# Minibinder mutations against a CopZ zinc binding domain-containing protein

The target is a bacterial CopZ zinc binding domain-containing protein.

Target sequence: MSQCCVTSHTGASPTCPKNGKPTRPVGRNTVEGLIKPEIKADLLPQPYYYCNAPDCDTVYVSEGGDHLITKDMLTVRVGIKESEDPIPLCYCFEYERSDVQEDIRLKNNTEIETIIRQHVKAKECWCEEANPSGACCLGEVAKAIKLAKALKDQGLL

Starting binder: QHEARRYMERIDILFERIQQPGISSTRQKRTLDARRRLINKLDRVSADDPAVQKIVAQYRRQLERDEAAHAAQ

Folding the sequences together gives this model.
Amino acid sequence: MSQCCVTSHTGASPTCPKNGKPTRPVGRNTVEGLIKPEIKADLLPQPYYYCNAPDCDTVYVSEGGDHLITKDMLTVRVGIKESEDPIPLCYCFEYERSDVQEDIRLKNNTEIETIIRQHVKAKECWCEEANPSGACCLGEVAKAIKLAKALKDQGLL
Amino acid sequence: QHEARRYMERIDILFERIQQPGISSTRQKRTLDARRRLINKLDRVSADDPAVQKIVAQYRRQLERDEAAHAAQ
């Protein structure tokens, strides 16, 4: 069966049934590669979408809204949905939120973003296979750096 | 305890990843570097737990073997 016909994203993304927030398209290969083997048989022949809401356990939702995949059904932790270490930040290079926080705490700076950019430039990133969102981690890395600096300024880091 | 278990789970996944047929030399290197970072974190959070420290030592021996094999390529 050709997956391009039934799993292609052709319309507006649905909202997450659990929280009503917008979802984003995610590739079938990302979903299949990161869910637990026992979950694979439950996949519907539909496009899937990524829920990035931090307070929601839902990670993927089918276009029709009748299949929800929660974070406990993945083989990796979904970093934006976690509050306890280890919190994955960059899946291609296995950086965690604590790596950024430690750099900022000790040095008030970090080279992690620069290192990741160098790897991306060298075509050494497989975000579509490694990241639950199917997207590049650099946006989340930048957010983590900003948060870590704010926490340090508040004496919380 | 929960933190240590999560680090061990992640380390085990990365150990399995380097076993994949066809894994590129670049991917091998990234996986090894990530394993080292996670083992160091496990070591720090489990410094006063002898049972986990024994596991840390095993992970370091495994890592050193895999690093030597990679360097020989």

All structures and changes in binding here come from computation, not experiment.

## Arginine 6 to tyrosine

What happens when tyrosine replaces Arg6 in the binder's first helix?

Predicted binding is much stronger, and the mutation is kept. Arg6 forms a salt bridge with target Glu84 and a hydrogen bond to the Asp85 backbone, but lies against the positive Arg77. Tyr6 gives up both bonds and still rests on target Arg77 and Pro86, so relief of charge repulsion probably contributes. Binder Tyr7 also gains contact with target Glu96, and binder Arg30 with target Glu124.

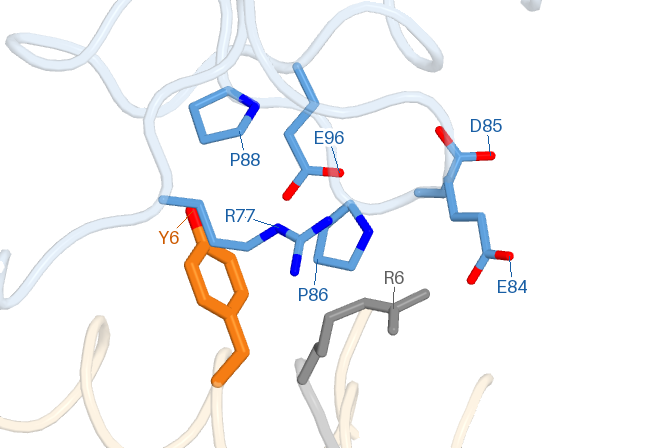
Arginine 6 (gray) to tyrosine (orange), with target residues including Arg77, Glu84 and Pro86 in blue. The close-ups each come from a single predicted structure, whose polar contacts are dashed; the text follows the consensus of the predictions, so the two can differ.

## Arginine 10 to tyrosine

How does the same exchange fare one turn along, at binder Arg10?

This design scores far below the best design so far. Tyr10 touches target Val76 but loses the salt bridge to Glu94, suggesting that positive charge matters here.

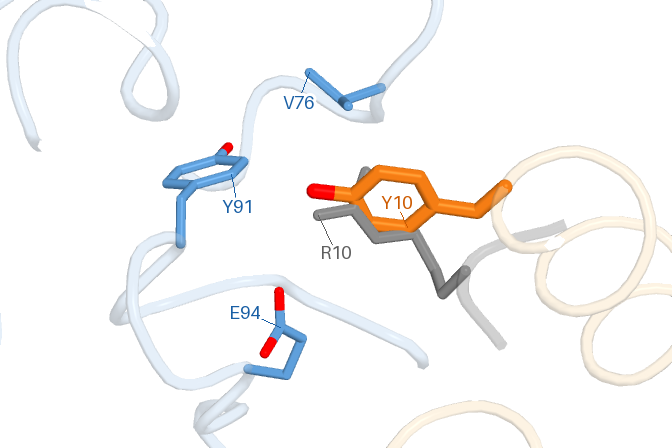
Arginine 10 to tyrosine, with target Val76, Tyr91 and Glu94.

## Arginine 30 to leucine

What does leucine do in place of Arg30, in the binder's second helix?

The design is predicted to bind more tightly, and Leu30 is carried forward. It loses the salt bridge to target Glu124, stays against Phe93 and His119, and adds Trp126. These rings plausibly suit a hydrophobic side chain better than a charged one.

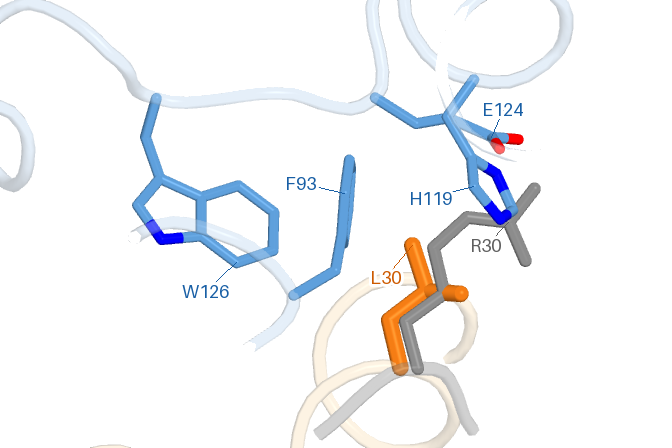
Arginine 30 to leucine, with target Phe93, His119, Glu124 and Trp126.

## Leucine 14 to arginine, arginine 37 to histidine

What if the binder takes arginine at 14 and histidine at 37?

Predicted binding is much weaker than for the best design so far. Arg14 pairs with target Glu94 and bonds to the backbone of Tyr91 and Cys92. His37 trades target Phe93 and Tyr95 for hydrogen bonds to Asp99 and the Glu94 backbone. These contacts do not readily explain the drop.

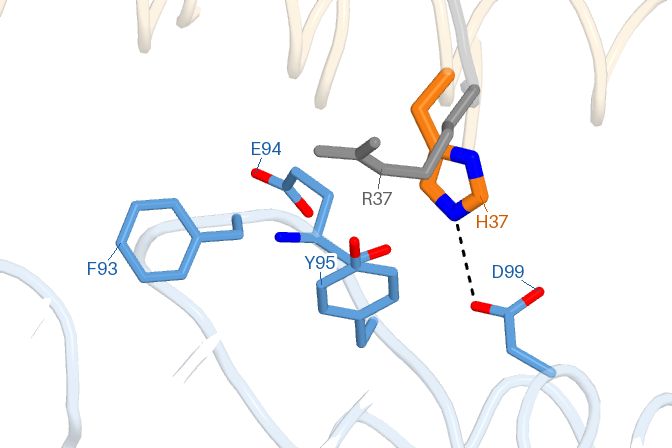
Arginine 37 to histidine, with target Phe93, Glu94, Tyr95 and Asp99.

## Glutamine 1 to asparagine, arginine 37 to lysine

How do two conservative binder mutations, to Asn1 and Lys37, compare?

The pair is superior by the score, and both are kept. Neither residue at position 1 holds a steady contact. Lys37 retains the hydrogen bond to the backbone of target Phe93 but leaves Tyr95, while binder Leu30 picks up target Glu124. The source of the gain is unclear.

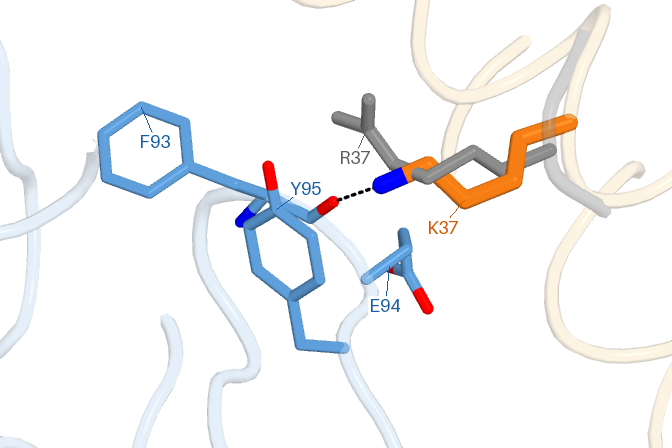
Arginine 37 to lysine, with target Phe93, Glu94 and Tyr95.

## Glutamate 3 to tyrosine

What follows when a tyrosine ring replaces binder Glu3?

Predicted binding is about the same, so Glu3 stays. Tyr3 keeps the contact with target Pro86 and also lies against Asp85, bonding to its backbone, with no evident benefit.

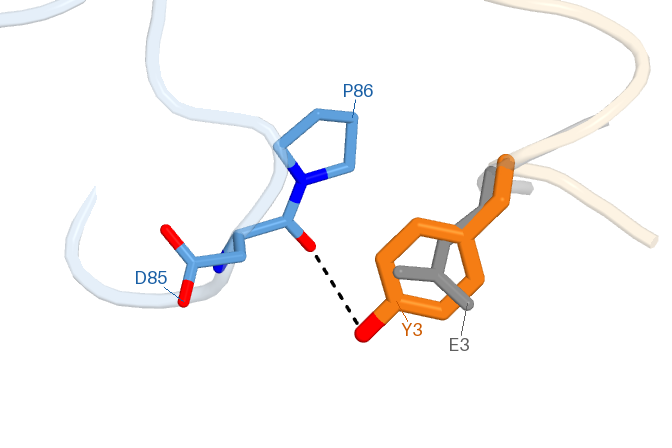
Glutamate 3 to tyrosine, with target Asp85 and Pro86.

## Tyrosine 7 to asparagine, leucine 14 to asparagine, leucine 30 to histidine, lysine 41 to tyrosine

What comes of these mutations across two binder helices?

The design is far less likely to bind, by the model, than the best design so far. It cannot be placed reliably on the target, so its contacts are unknown. Possible causes include losing Tyr7 against target Pro86, Leu14 against target Glu94, Leu30 against the target's rings, or Lys41's salt bridges to target Glu96 and Asp99.

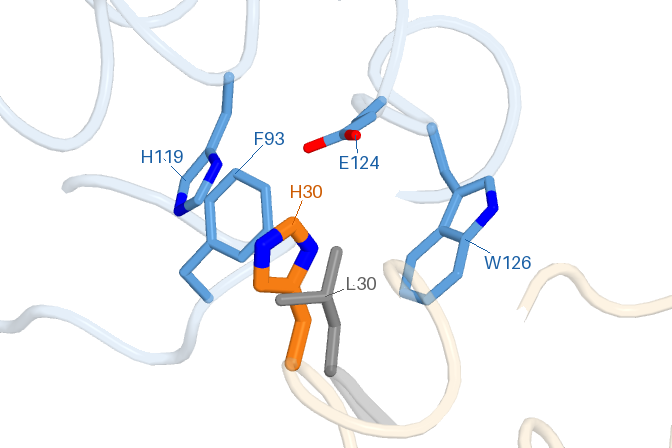
Leucine 30 to histidine, with target Phe93, His119 and Trp126.

## Tyrosine 7 to tryptophan, threonine 26 to valine, alanine 34 to serine, lysine 37 to arginine

What if these binder residues each become a close relative?

The result is far inferior by the score. Trp7 still meets target Pro86 and Glu96 but lacks tyrosine's hydrogen bond to Glu96, and binder Leu30 loses target Trp126. Val26 stays on target Glu124, Ser34 bonds to the target's Phe93 backbone, and Arg37 adds target Tyr95. No single mutation can be blamed.

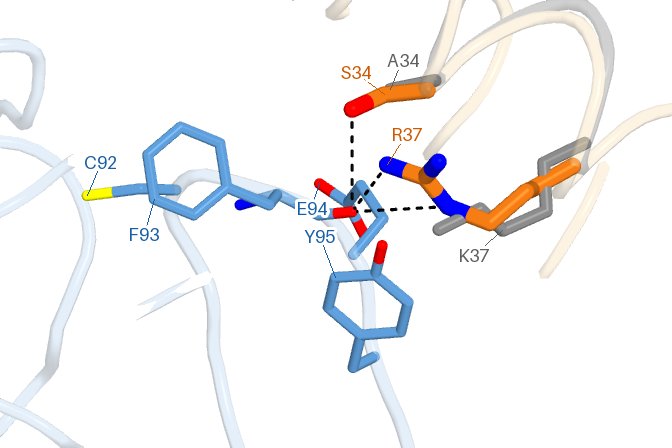
Lysine 37 to arginine and alanine 34 to serine, with target Phe93, Glu94 and Tyr95.

## Leucine 14 to phenylalanine

How does the larger phenylalanine fare at binder position 14?

It is predicted to bind more weakly. Phe14 reaches target Cys92 as well as Glu94, and new hydrogen bonds form elsewhere. However, binder Arg27 loses its salt bridge to target Glu129, and binder Leu30 leaves target Trp126. The added bulk may shift how the binder sits.

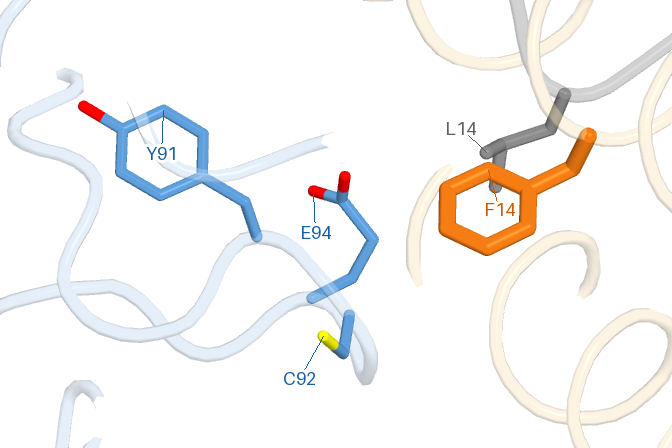
Leucine 14 to phenylalanine, with target Tyr91, Cys92 and Glu94.

## Glutamine 20 to arginine, lysine 37 to arginine

What do arginines do at 20, in a binder loop, and at 37?

Together they score below the best design so far. Unlike Gln20, Arg20 pairs with target Glu129, and Arg37 adds target Tyr95. Binder Arg27 trades that same glutamate for backbone bonds, and Leu30 again loses target Trp126, which may outweigh the gains.

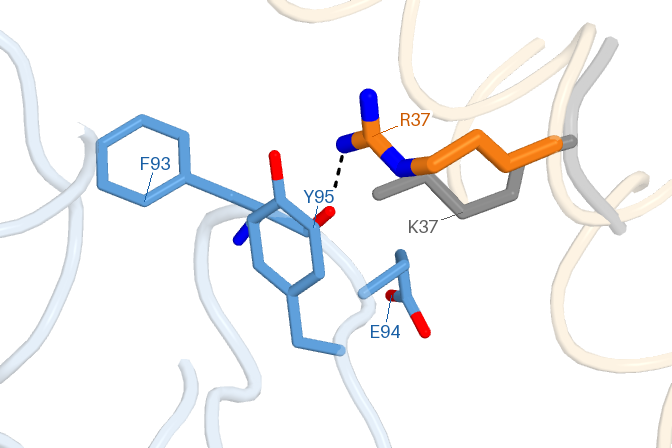
Lysine 37 to arginine, with target Phe93, Glu94 and Tyr95.

## Alanine 34 to serine

What does serine alone do in place of binder Ala34?

Predicted binding is essentially unchanged, and Ala34 remains. Both small side chains sit against target Glu94, where a hydroxyl seems tolerated.

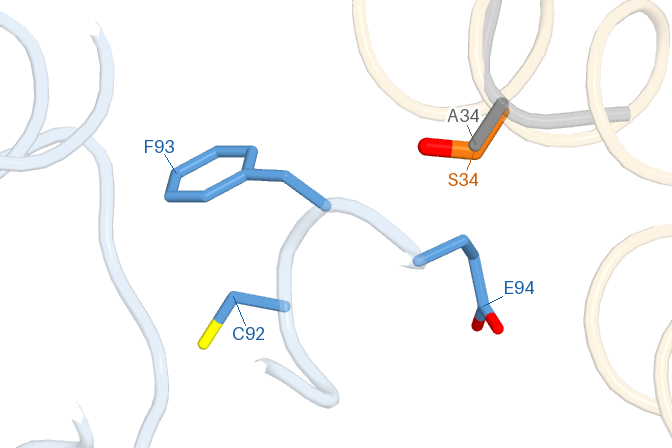
Alanine 34 to serine, with target Cys92, Phe93 and Glu94.

## Histidine 2 to arginine, glutamate 3 to aspartate, leucine 30 to serine, leucine 38 to tyrosine

How does the binder respond to this combination?

It is predicted to bind much more weakly. Ser30 only grazes target Phe93, giving up leucine's contacts with His119, Glu124 and Trp126. Arg2 loses a bond to target Asp85, Asp3 hardly reaches target Pro86, and binder Tyr7 leaves target Glu96, although Tyr38 bonds to target Glu94 and Glu96. Lost packing at 30 is a plausible cause, but is not isolated.

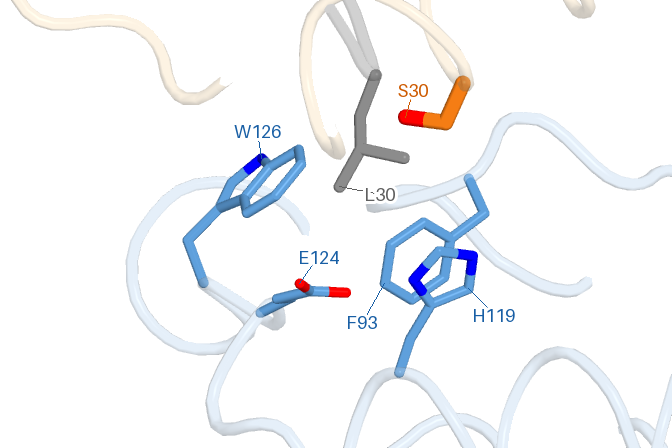
Leucine 30 to serine, with target Phe93, His119 and Trp126.

## Tyrosine 7 to leucine, leucine 14 to valine

What if the binder's first helix carries the smaller Leu7 and Val14?

Binding is far less likely, by the model. Val14 still touches target Glu94, whereas Leu7 loses target Pro86 and the hydrogen bond to Glu96. That points toward position 7, though valine may contribute.

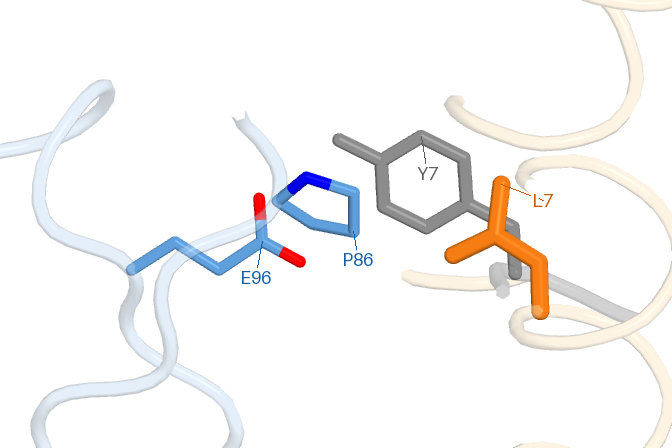
Tyrosine 7 to leucine, with target Pro86 and Glu96.

## Alanine 34 to serine, lysine 37 to arginine

How do binder Ser34 and Arg37 fare as a pair?

They score about level with the best design so far and are not kept. Both bond to the backbone of target Phe93, and Arg37 adds target Tyr95. The earlier large drop with this pair therefore probably involves binder Trp7, Val26 or both.

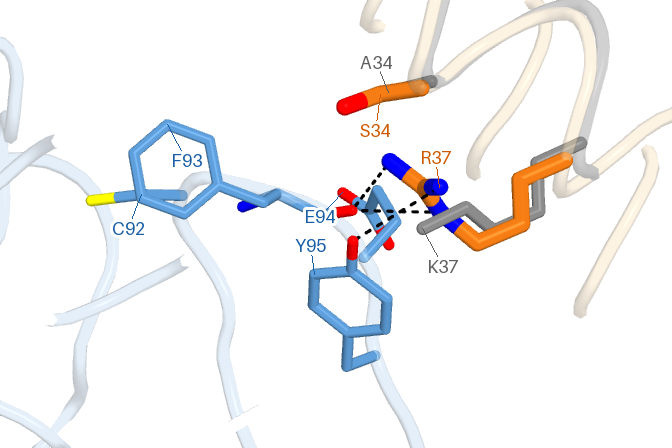
Lysine 37 to arginine and alanine 34 to serine, with target Cys92 through Tyr95.

## Histidine 2 to arginine, lysine 37 to arginine, aspartate 48 to lysine, alanine 51 to glutamate

What does this rearrangement of binder charges do?

Predicted binding hardly moves, so the set is not adopted. Arg2 exchanges a bond to target Asp85 for a salt bridge with Glu84, perhaps offset by nearby Arg77. Binder Arg37 bonds to target Tyr95, while positions 48 and 51 make no lasting target contact.

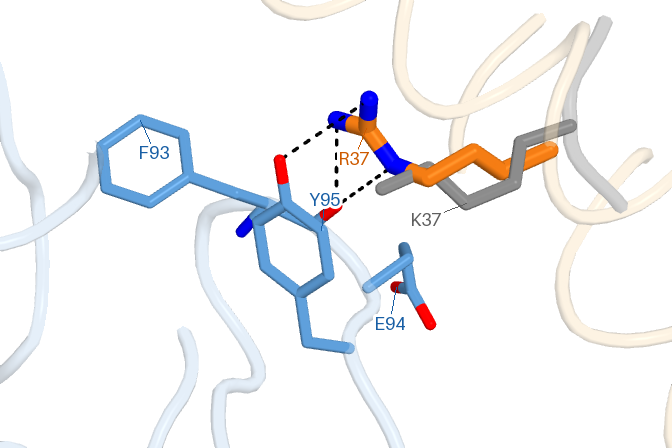
Lysine 37 to arginine, with target Phe93, Glu94 and Tyr95.

## Arginine 17 to isoleucine, glutamine 20 to arginine, lysine 37 to arginine, lysine 41 to arginine

What if the binder takes isoleucine at 17 and arginine at 20, 37 and 41?

Predicted binding is stronger, and all four are carried forward. Arg41 keeps the salt bridges to target Glu96 and Asp99 and adds a bond to the Glu94 backbone. Arg20 pairs with target Glu129, Arg37 meets target Tyr95, and Ile17, like the arginine before it, only brushes the target. Binder Leu30 and Ala34 settle against target Phe93. Since Arg20 with Arg37 scores lower, the gain presumably depends on Ile17, Arg41 or both.

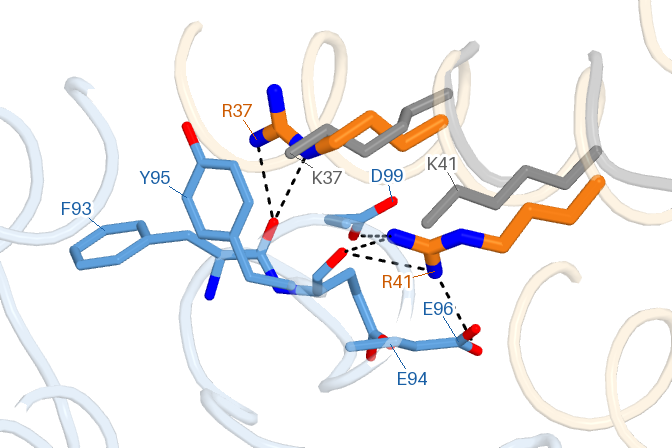
Lysine 41 to arginine and lysine 37 to arginine, with target Phe93 through Glu96 and Asp99.

## Arginine 27 to tyrosine

How does tyrosine compare with Arg27 in the binder's second helix?

It scores far below the best design so far. Tyr27 stays against target Trp126 and bonds to it, but the salt bridge to Glu129 disappears, and binder Leu30 loses that tryptophan. Either loss could be responsible.

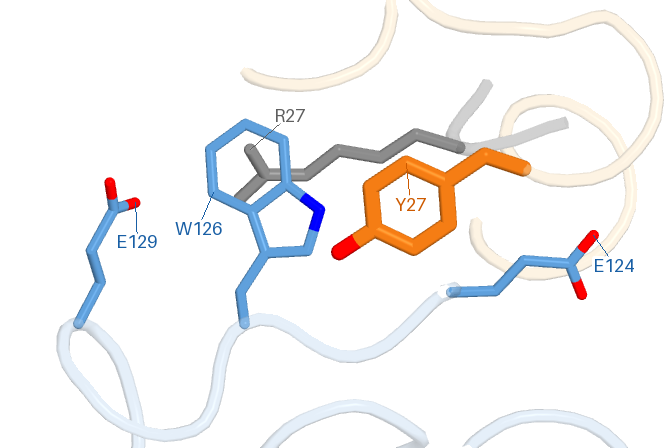
Arginine 27 to tyrosine, with target Glu124, Trp126 and Glu129.

## Glutamate 3 to methionine

What happens when uncharged methionine replaces binder Glu3?

The designs are comparable by the score, and Glu3 stays. Met3 touches target Asp85 as well as Pro86 but, like tyrosine, seems to add little.

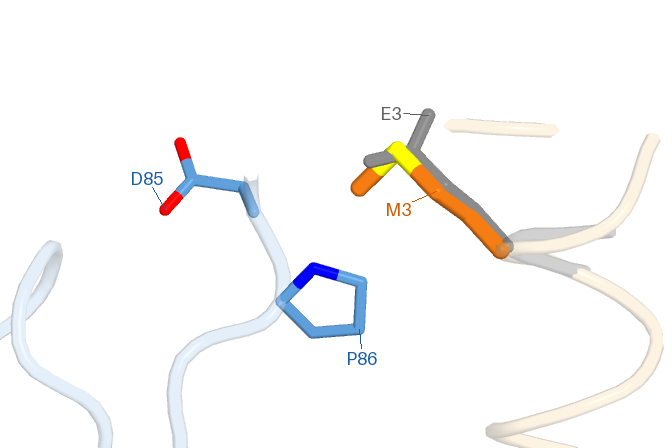
Glutamate 3 to methionine, with target Asp85 and Pro86.

## Tyrosine 6 to alanine

What does alanine do in place of binder Tyr6?

Predicted binding is weaker. Ala6 touches target Pro86 but cannot reach Arg77, and binder Ala34 loses target Phe93. Because alanine is also neutral, tyrosine's ring seems to offer more than the removal of a charge.

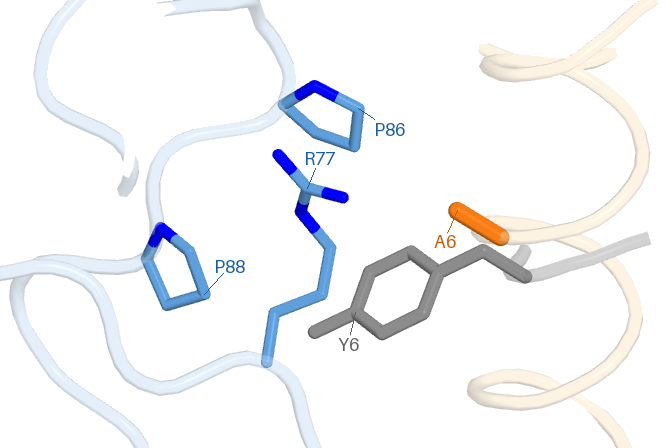
Tyrosine 6 to alanine, with target Arg77, Pro86 and Pro88.

## What the target wants from a binder

The best design overall carries Asn1, Tyr6, Ile17, Arg20, Leu30 and Arg41, with position 37 back at arginine, and scores far above the start.

Its sequence: NHEARYYMERIDILFEIIQRPGISSTRQKLTLDARRRLINRLDRVSADDPAVQKIVAQYRRQLERDEAAHAAQ

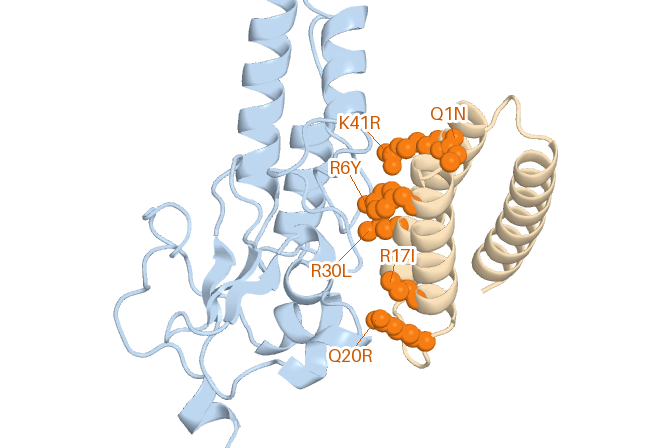
The final complex, with the target pale blue, the binder pale orange and side chains that differ from the start as orange spheres.

The predictions favor binder tyrosines at 6 and 7, covering target Pro86 and reaching Arg77 and Glu96, and leucine at 30 against target Phe93, His119 and Trp126. They also favor positive binder residues facing the target's acids: Arg10 at Glu94, Arg27 at Glu129, and Arg41 at Glu96 and Asp99. Binder position 37 accepts arginine or lysine, 34 accepts alanine or serine, and 3 is permissive.

They disfavor arginine at 6 beside target Arg77, tyrosine in place of the salt bridges at 10 and 27, and phenylalanine in place of Leu14. Polar residues at 30 and replacements for Tyr7 also appear costly, though that evidence comes only from combined mutations.